Interviewer: A helical tyrosine sits amid the site we are discussing on ClpS, the Clp protease adapter protein, here from Chloroflexota. The binder is a nanobody, numbered sequentially rather than by an antibody scheme.

The target sequence is: MSASDVWHETDTGRETGTDFDEAIEPRVKVFIHNDDVTPYDFVVIILQRFFGLNLLQAEHVTYIAHVSGRAYVTTLPKSEAEKRVGQAHFAAGLEGYPLTFTIEPE

The starting nanobody is: DVQLVESGGGVVQPGGSLRLSCVASGYTISDLSMGWYRQAPGKEREKVAHIFISGRTLYADSAKGRFTISRDESKNTVYLQMNSLRPEDTAAYYCRAFNASRAKVYWGQGTLVTVSS

A model of the two together, with the target as the first chain:
Amino acid sequence: MSASDVWHETDTGRETGTDFDEAIEPRVKVFIHNDDVTPYDFVVIILQRFFGLNLLQAEHVTYIAHVSGRAYVTTLPKSEAEKRVGQAHFAAGLEGYPLTFTIEPE
Amino acid sequence: DVQLVESGGGVVQPGGSLRLSCVASGYTISDLSMGWYRQAPGKEREKVAHIFISGRTLYADSAKGRFTISRDESKNTVYLQMNSLRPEDTAAYYCRAFNASRAKVYWGQGTLVTVSS
């Protein structure tokens, strides 16, 4: 049930930010944080769908988050990172999962 | 289209061992991300162990060092070897599979494990 709801909600369209000049926008690091509730396969699909990781990358990030408490996901322009983090938080929230991403300066 | 049937549950004394099996049909397990969950009476279902398509494994803290997840592709089966069982391990154990290409989650019907004190 839960993962199919995420699949129906994900990737309604990749937006290209036209309100900002990406050439001058600061880049930020995105981190994912471990929790005891979110299924591992859900984490993998979120990483692939919203952050463009391939399967092996997503599995690796999931593993590191589990053993270390958090893991680096990717580096993106700030506005793009905020958008994708928001999408990921919304998708997790629909399932009731406490999955959390944070943004840090590069 | 994917069906999962668990077996191997039963009653065992503390310190004992059981091996759970989850036989999949309708799809090849080499293409599925699979795991074991458990639900004790009055509690929420919790993660126990997971095996990724890559073969990498993860374990909940409560299972680490005592339980081993593995798979046998020739039998289309995922196993949970449970050693050093404790009364706290008493629960219904469920197999979960995720088909990434179809974005579909599947659950088995569960197998009951009782660790009698």

What meets that tyrosine?

Designer: Target Tyr40 lies against the binder's framework Lys47 and CDR2 residues His50, Phe52 and Leu58. CDR2 also hydrogen-bonds to target Glu59 and His66, while CDR3's Arg96 forms a salt bridge with target Asp41. All structures and outcomes here are computed, not measured.

Interviewer: In CDR2, Ser54 hydrogen-bonds to target Glu59 through backbone and side chain, and Arg56 rests on target Tyr63. Is p.Ser54Gly with p.Arg56Phe worth pursuing?

Designer: No, it is predicted to bind worse, and its placement is uncertain. Losing the serine hydroxyl may matter, but either substitution could be responsible.

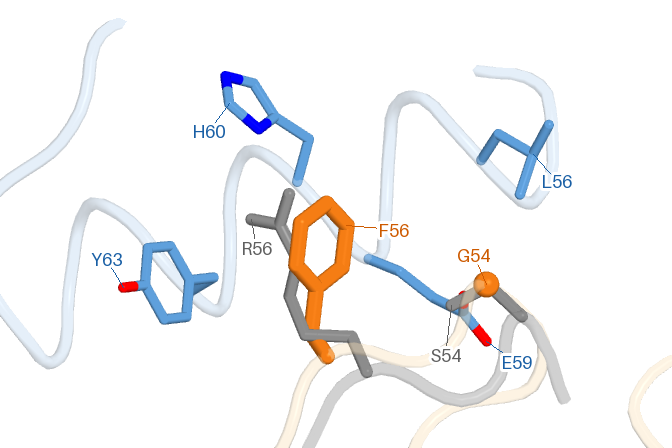
Binder p.Ser54Gly and p.Arg56Phe near target Glu59 and Tyr63, with old side chains gray, new ones orange and target residues blue. Dashes in these pictures mark polar contacts in a single prediction; the text follows the consensus of the predictions, so the two can differ.

Interviewer: CDR1's Ser33 grazes target Asp41, and CDR3's Phe98 contacts target Asp41 and Ile45. How would you classify p.Ser33Arg with p.Phe98Tyr?

Designer: Strongly affinity-reducing in the prediction, with no reliable pose. Both add bulk near Asp41, so crowding is one possibility.

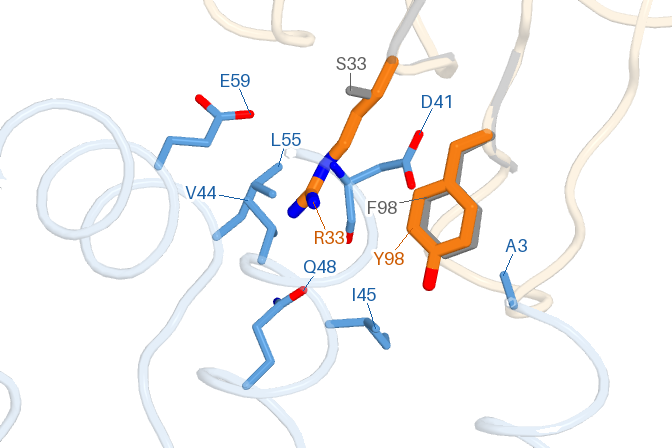
Binder p.Ser33Arg and p.Phe98Tyr, laid onto the earlier pose, near target Asp41 and Ile45.

Interviewer: Ala100 in CDR3 has no lasting target contact. How does p.Ala100His compare with the starting design?

Designer: It is predicted to outperform it by far, becoming the running best. The histidine reaches target Val44 and Leu55, although binder Phe52 loses contact with Tyr40. The ring probably covers hydrophobic surface that alanine leaves exposed here.

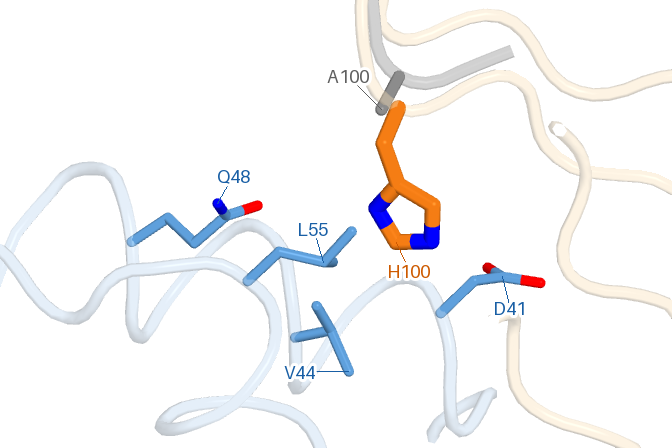
Binder p.Ala100His near target Val44 and Leu55.

Interviewer: Phe52 now touches target Val44, Glu59 and Thr62, while CDR3's Ala103 brushes target Arg49. True or false: p.Phe52Arg with p.Ala103Tyr is predicted to cost binding.

Designer: True, a large loss is predicted, and no dependable pose emerges. A charge may suit Phe52's partly hydrophobic surroundings poorly, though the tyrosine could contribute.

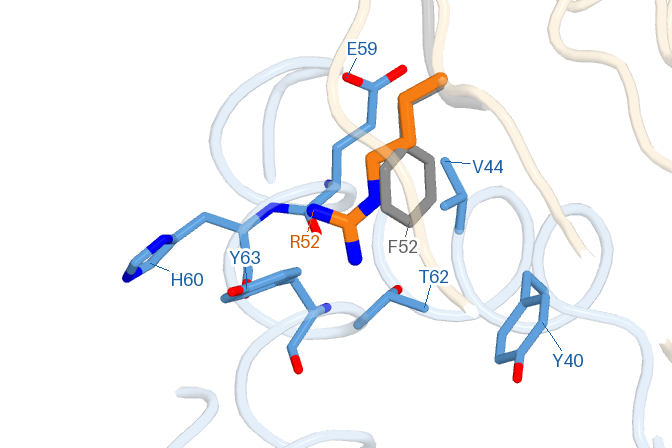
Binder p.Phe52Arg, laid onto the earlier pose, near target Val44, Glu59 and Thr62.

Interviewer: Ile53 contacts target Leu55 and bonds to Glu59 through its backbone; Leu58 lies against target Tyr40, Tyr63 and His66. Is the target predicted to be bound less tightly after p.Ile53Gln and p.Leu58Asn, together with p.Phe52Glu and p.Phe98Ala at the phenylalanines just discussed?

Designer: Yes, much less tightly by prediction, with no convincing placement. Making CDR2's hydrophobic face polar probably undermines packing, but the substitutions cannot be judged separately.

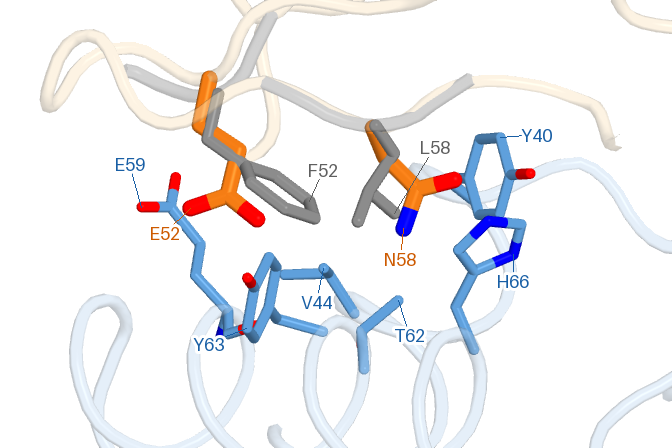
Binder p.Phe52Glu and p.Leu58Asn, laid onto the earlier pose, near target Tyr40, Glu59 and Tyr63.

Interviewer: Arg56 currently hydrogen-bonds to target His60 and rests on Tyr63, with Leu58 on the aromatic patch beside it. Is p.Arg56Ile with p.Leu58Ile worth pursuing?

Designer: Yes, it is predicted to bind better, and both join His100 in the running best. Ile56 keeps Tyr63 but gives up the hydrogen bond. Ile58 adds target Thr62 to the leucine's contacts, and binder Phe52 regains Tyr40. Compact branched side chains may fit this helix face more snugly.

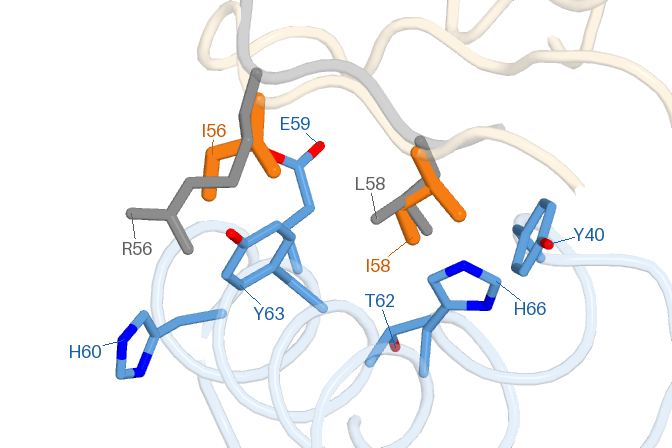
Binder p.Arg56Ile and p.Leu58Ile near target Tyr40, Thr62, Tyr63 and His66.

Interviewer: Phe52 thus touches target Tyr40, Val44, Glu59 and Thr62, and Ser54 still bonds to Glu59. How would you classify p.Phe52Tyr with p.Ser54Gly?

Designer: As sharply affinity-reducing in the model. Tyr52 keeps those contacts and adds a hydrogen bond to Tyr40's backbone, while Gly54 retains only the backbone bond to Glu59. The missing serine hydroxyl, or the cost of burying tyrosine's, may outweigh that addition.

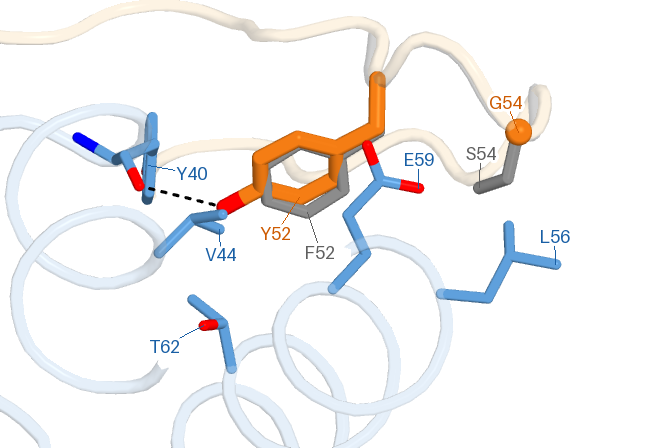
Binder p.Phe52Tyr and p.Ser54Gly near target Tyr40 and Glu59.

Interviewer: Ile58 sits on the aromatic patch, and His100 now touches just target Leu55. Evaluate p.Ile58Leu and p.His100Phe, combined with p.Phe52Tyr and p.Ser54Thr around target Glu59.

Designer: It probably falls far below the running best, and its pose is unresolved. Each substitution looks conservative, but together they may disturb a close fit.

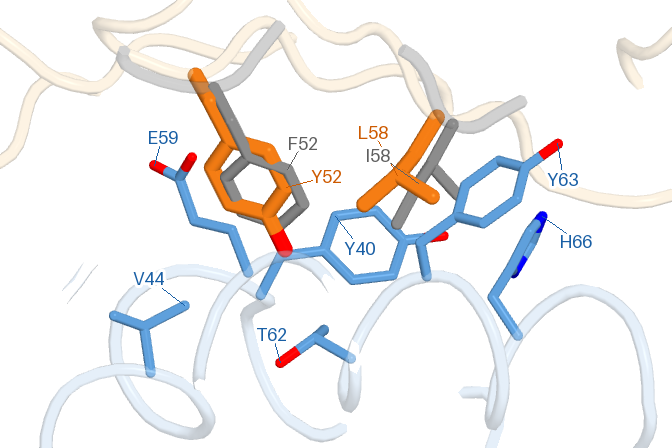
Binder p.Phe52Tyr and p.Ile58Leu near target Tyr40, Thr62 and Tyr63.

Interviewer: True or false: p.Ser54Arg alone, replacing the serine bonded to target Glu59, is expected to cost binding.

Designer: True, the predicted loss is large. Arg54 only skims target Leu56 and Glu59, the serine's hydrogen bonds vanish, and binder Ile53 leaves Leu55. Despite the opposite charges, arginine seems too long to reproduce serine's close geometry.

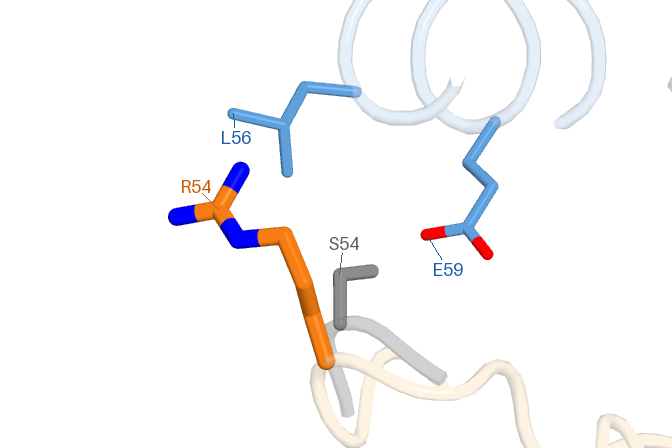
Binder p.Ser54Arg near target Leu56 and Glu59.

Interviewer: Ile53 has its side chain on target Leu55 and its backbone bonded to Glu59. Is the target expected to be held less tightly after p.Ile53Phe?

Designer: Yes, less tightly, the model predicts. Both interactions survive, so contacts do not explain it; perhaps isoleucine's shape fits better.

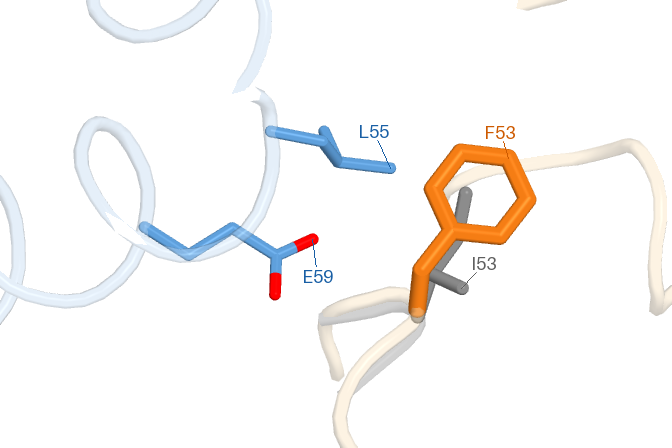
Binder p.Ile53Phe near target Leu55 and Glu59.

Interviewer: Phe98 contacts target Asp41 and Ile45, while Ser101 in CDR3 has no stable partner. Is p.Phe98Ala with p.Ser101Asn worth pursuing?

Designer: No, predicted binding is far worse. Ala98 keeps only Asp41, Asn101 finds no steady contact, and binder Ile58 loses Thr62. This variant alone cannot tell us which substitution matters.

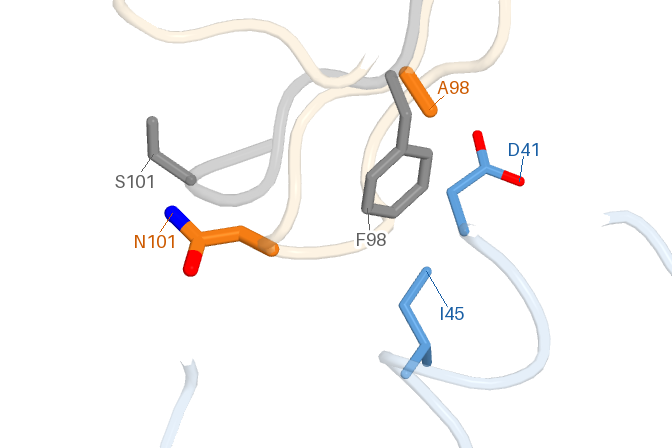
Binder p.Phe98Ala and p.Ser101Asn, with target Asp41 and Ile45.

Interviewer: CDR1's Thr28 makes no regular contact, and His100 rests on target Leu55. How would you classify p.Thr28Ser with p.His100Ala?

Designer: Affinity-reducing, as computed. Ser28 stays unengaged, and Ala100 merely brushes target Ile45. Losing the Leu55 contact is the likelier cause, consistent with the earlier gain from histidine.

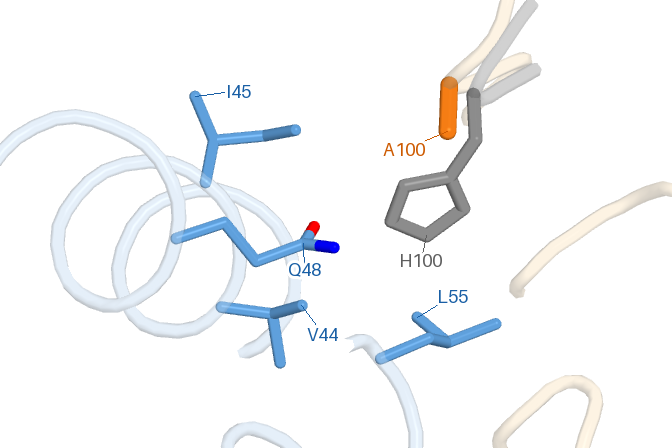
Binder p.His100Ala near target Ile45 and Leu55.

Interviewer: Arg102 in CDR3 has no consistent contact. Evaluate p.Arg102Thr with p.Phe98Ala, which removes the ring lying on target Asp41 and Ile45.

Designer: It probably matches the running best, which stays unchanged. Thr102 is likewise unengaged. Ala98 loses Ile45, but binder His100 picks up Asp41, perhaps compensating.

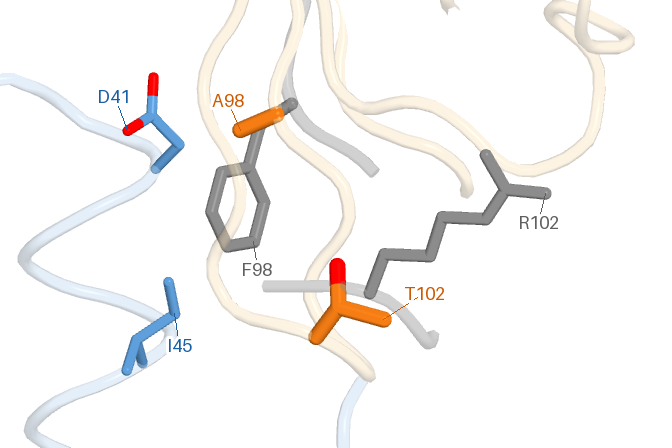
Binder p.Phe98Ala and p.Arg102Thr, with target Asp41 and Ile45.

Interviewer: True or false: p.Phe98Ala by itself, at that same Asp41 and Ile45 contact, is predicted to cost binding.

Designer: False; predicted binding is about the same. Again Ala98 keeps Asp41 and His100 gains it. The phenyl ring appears dispensable, which implicates Asn101 in the earlier loss, although its contacts offer no explanation.

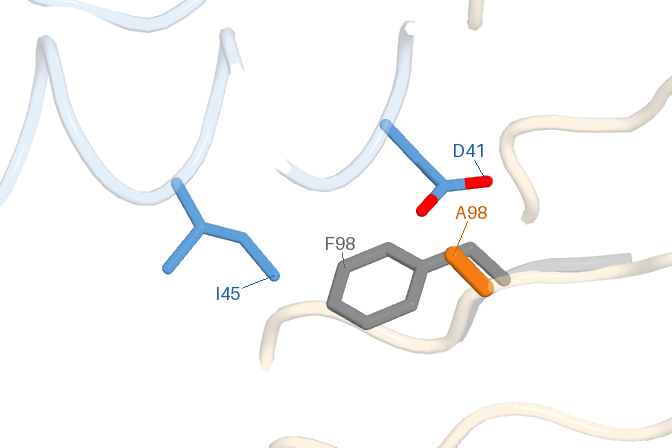
Binder p.Phe98Ala near target Asp41 and Ile45.

Interviewer: Ser54 bonds to target Glu59, and the backbone of binder Tyr59 to target His66. Thr57 and Ala103 graze target Tyr63 and Arg49, respectively. Is modelled binding looser after p.Ser54Asn, p.Thr57Ser, p.Tyr59Arg and p.Ala103Leu?

Designer: Yes, much looser in the prediction. Asn54 and Arg59 preserve the hydrogen bonds, and Ser57 and Leu103 touch the target only lightly. Binder His100 loses Leu55, which may contribute, but no individual substitution can be blamed.

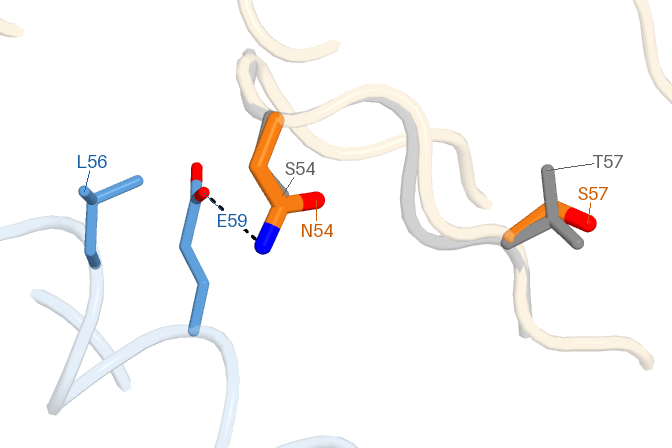
Binder p.Ser54Asn and p.Thr57Ser, with target Leu56 and Glu59.

Interviewer: Is p.Phe98Ala with p.His100Ala worth pursuing, removing the rings on target Ile45 and Leu55 together?

Designer: Not for binding, which is predicted to stay about level. Ala98 retains Asp41, and Ala100 skims target Ile45 and Gln48. Histidine seems to matter less without Phe98, perhaps because the loop can settle differently.

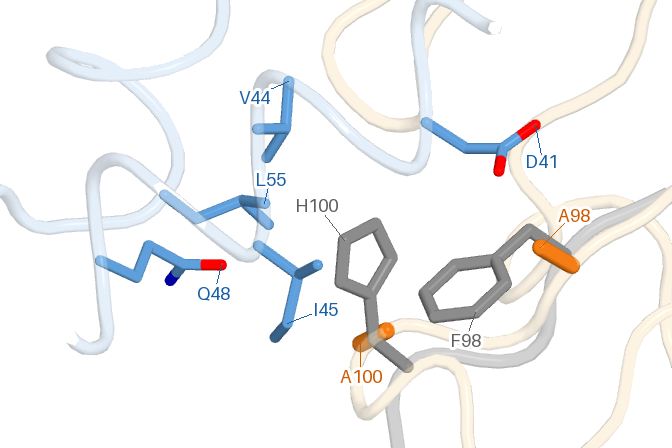
Binder p.Phe98Ala and p.His100Ala near target Asp41, Ile45 and Gln48.

Interviewer: Ile53 contacts target Leu55 and Glu59, and binder Tyr59 bonds to target His66. How would you classify p.Ile53Val with p.Tyr59Trp?

Designer: The prediction is affinity-reducing. Those interactions all persist, leaving the cause unclear. Valine may cover Leu55 less fully, or tryptophan may be too bulky.

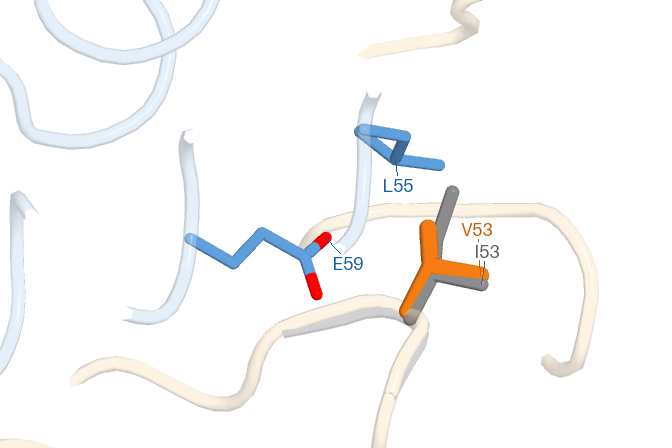
Binder p.Ile53Val near target Leu55 and Glu59.

Interviewer: Evaluate p.Tyr59Leu alone, at the residue whose backbone bonds to target His66.

Designer: It probably performs like the running best and is not kept. The bond remains, as expected for a backbone interaction that needs no aromatic ring.

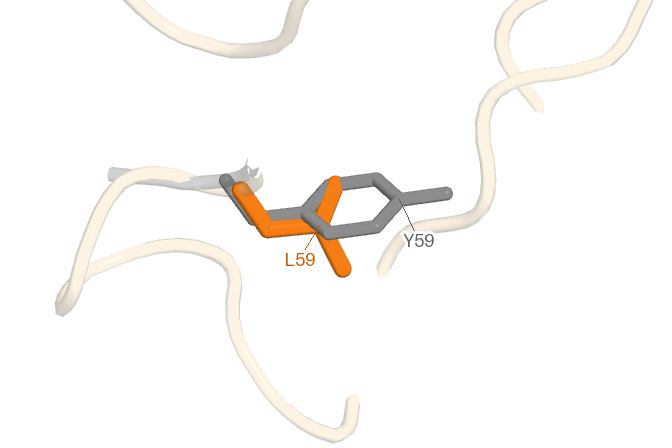
Binder p.Tyr59Leu, with no target residue close enough to be drawn.

Interviewer: Thr28 and Arg102 lack steady contacts, Phe98 lies on target Asp41 and Ile45, and His100 on target Leu55. True or false: combining p.Thr28Ser, p.Phe98Ala, p.His100Ala and p.Arg102Thr is expected to cost binding.

Designer: False; it gains predicted binding and becomes the running best. Ala98 keeps Asp41, Ala100 lightly touches target Ile45, Gln48 and Leu55, and Ser28 and Thr102 remain unengaged. Binder His50 now reaches Asp41, and binder Ala103 reaches Ile45. A slimmer CDR3 may settle closer to that helix. The smaller combinations brought no gain, so the benefit seems collective.

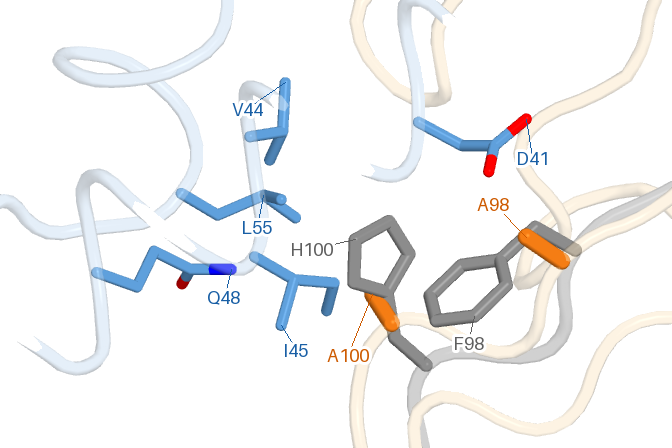
Binder p.Phe98Ala and p.His100Ala near target Asp41, Ile45, Gln48 and Leu55.

Interviewer: Which design is best overall?

Designer: That one, with a confidently modelled interface and predicted binding far better than the start. It carries p.Thr28Ser, p.Arg56Ile, p.Leu58Ile, p.Phe98Ala and p.Arg102Thr, with position 100 back at alanine.

Its sequence is: DVQLVESGGGVVQPGGSLRLSCVASGYSISDLSMGWYRQAPGKEREKVAHIFISGITIYADSAKGRFTISRDESKNTVYLQMNSLRPEDTAAYYCRAANASTAKVYWGQGTLVTVSS

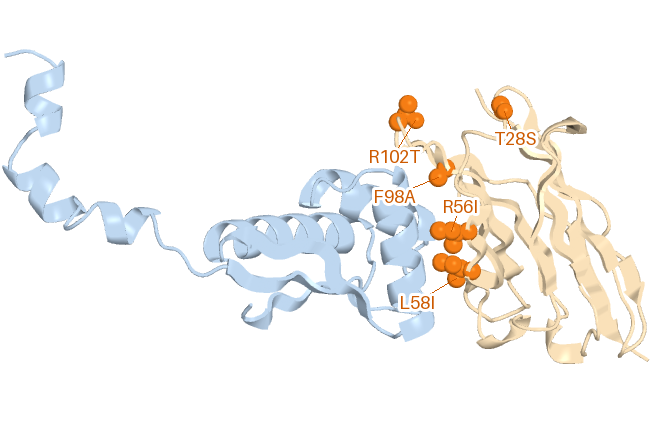
The whole final complex, with target pale blue, binder pale orange and side chains that differ from the start as orange spheres.

Interviewer: What does this target want from a binder?

Designer: The predictions favor a hydrophobic CDR2 face: Phe52 against target Tyr40 and Val44, Ile53 on Leu55, and isoleucines at 56 and 58 along the helix bearing Tyr63. They also favor small, polar Ser54 bonded to target Glu59. Binder Lys47, His50 and Arg96 hold the region around target Tyr40 and Asp41, though they are never varied. Binder position 59 works through its backbone and tolerates leucine.

In CDR3, histidine at 100 helps alongside Phe98, but the predictions prefer alanine at both when Ser28 and Thr102 accompany them. They argue against arginine at 54, phenylalanine at 53 and probably asparagine at 101. Replacing Phe52 or making the CDR2 face polar also looks risky, though that evidence comes only from combined substitutions.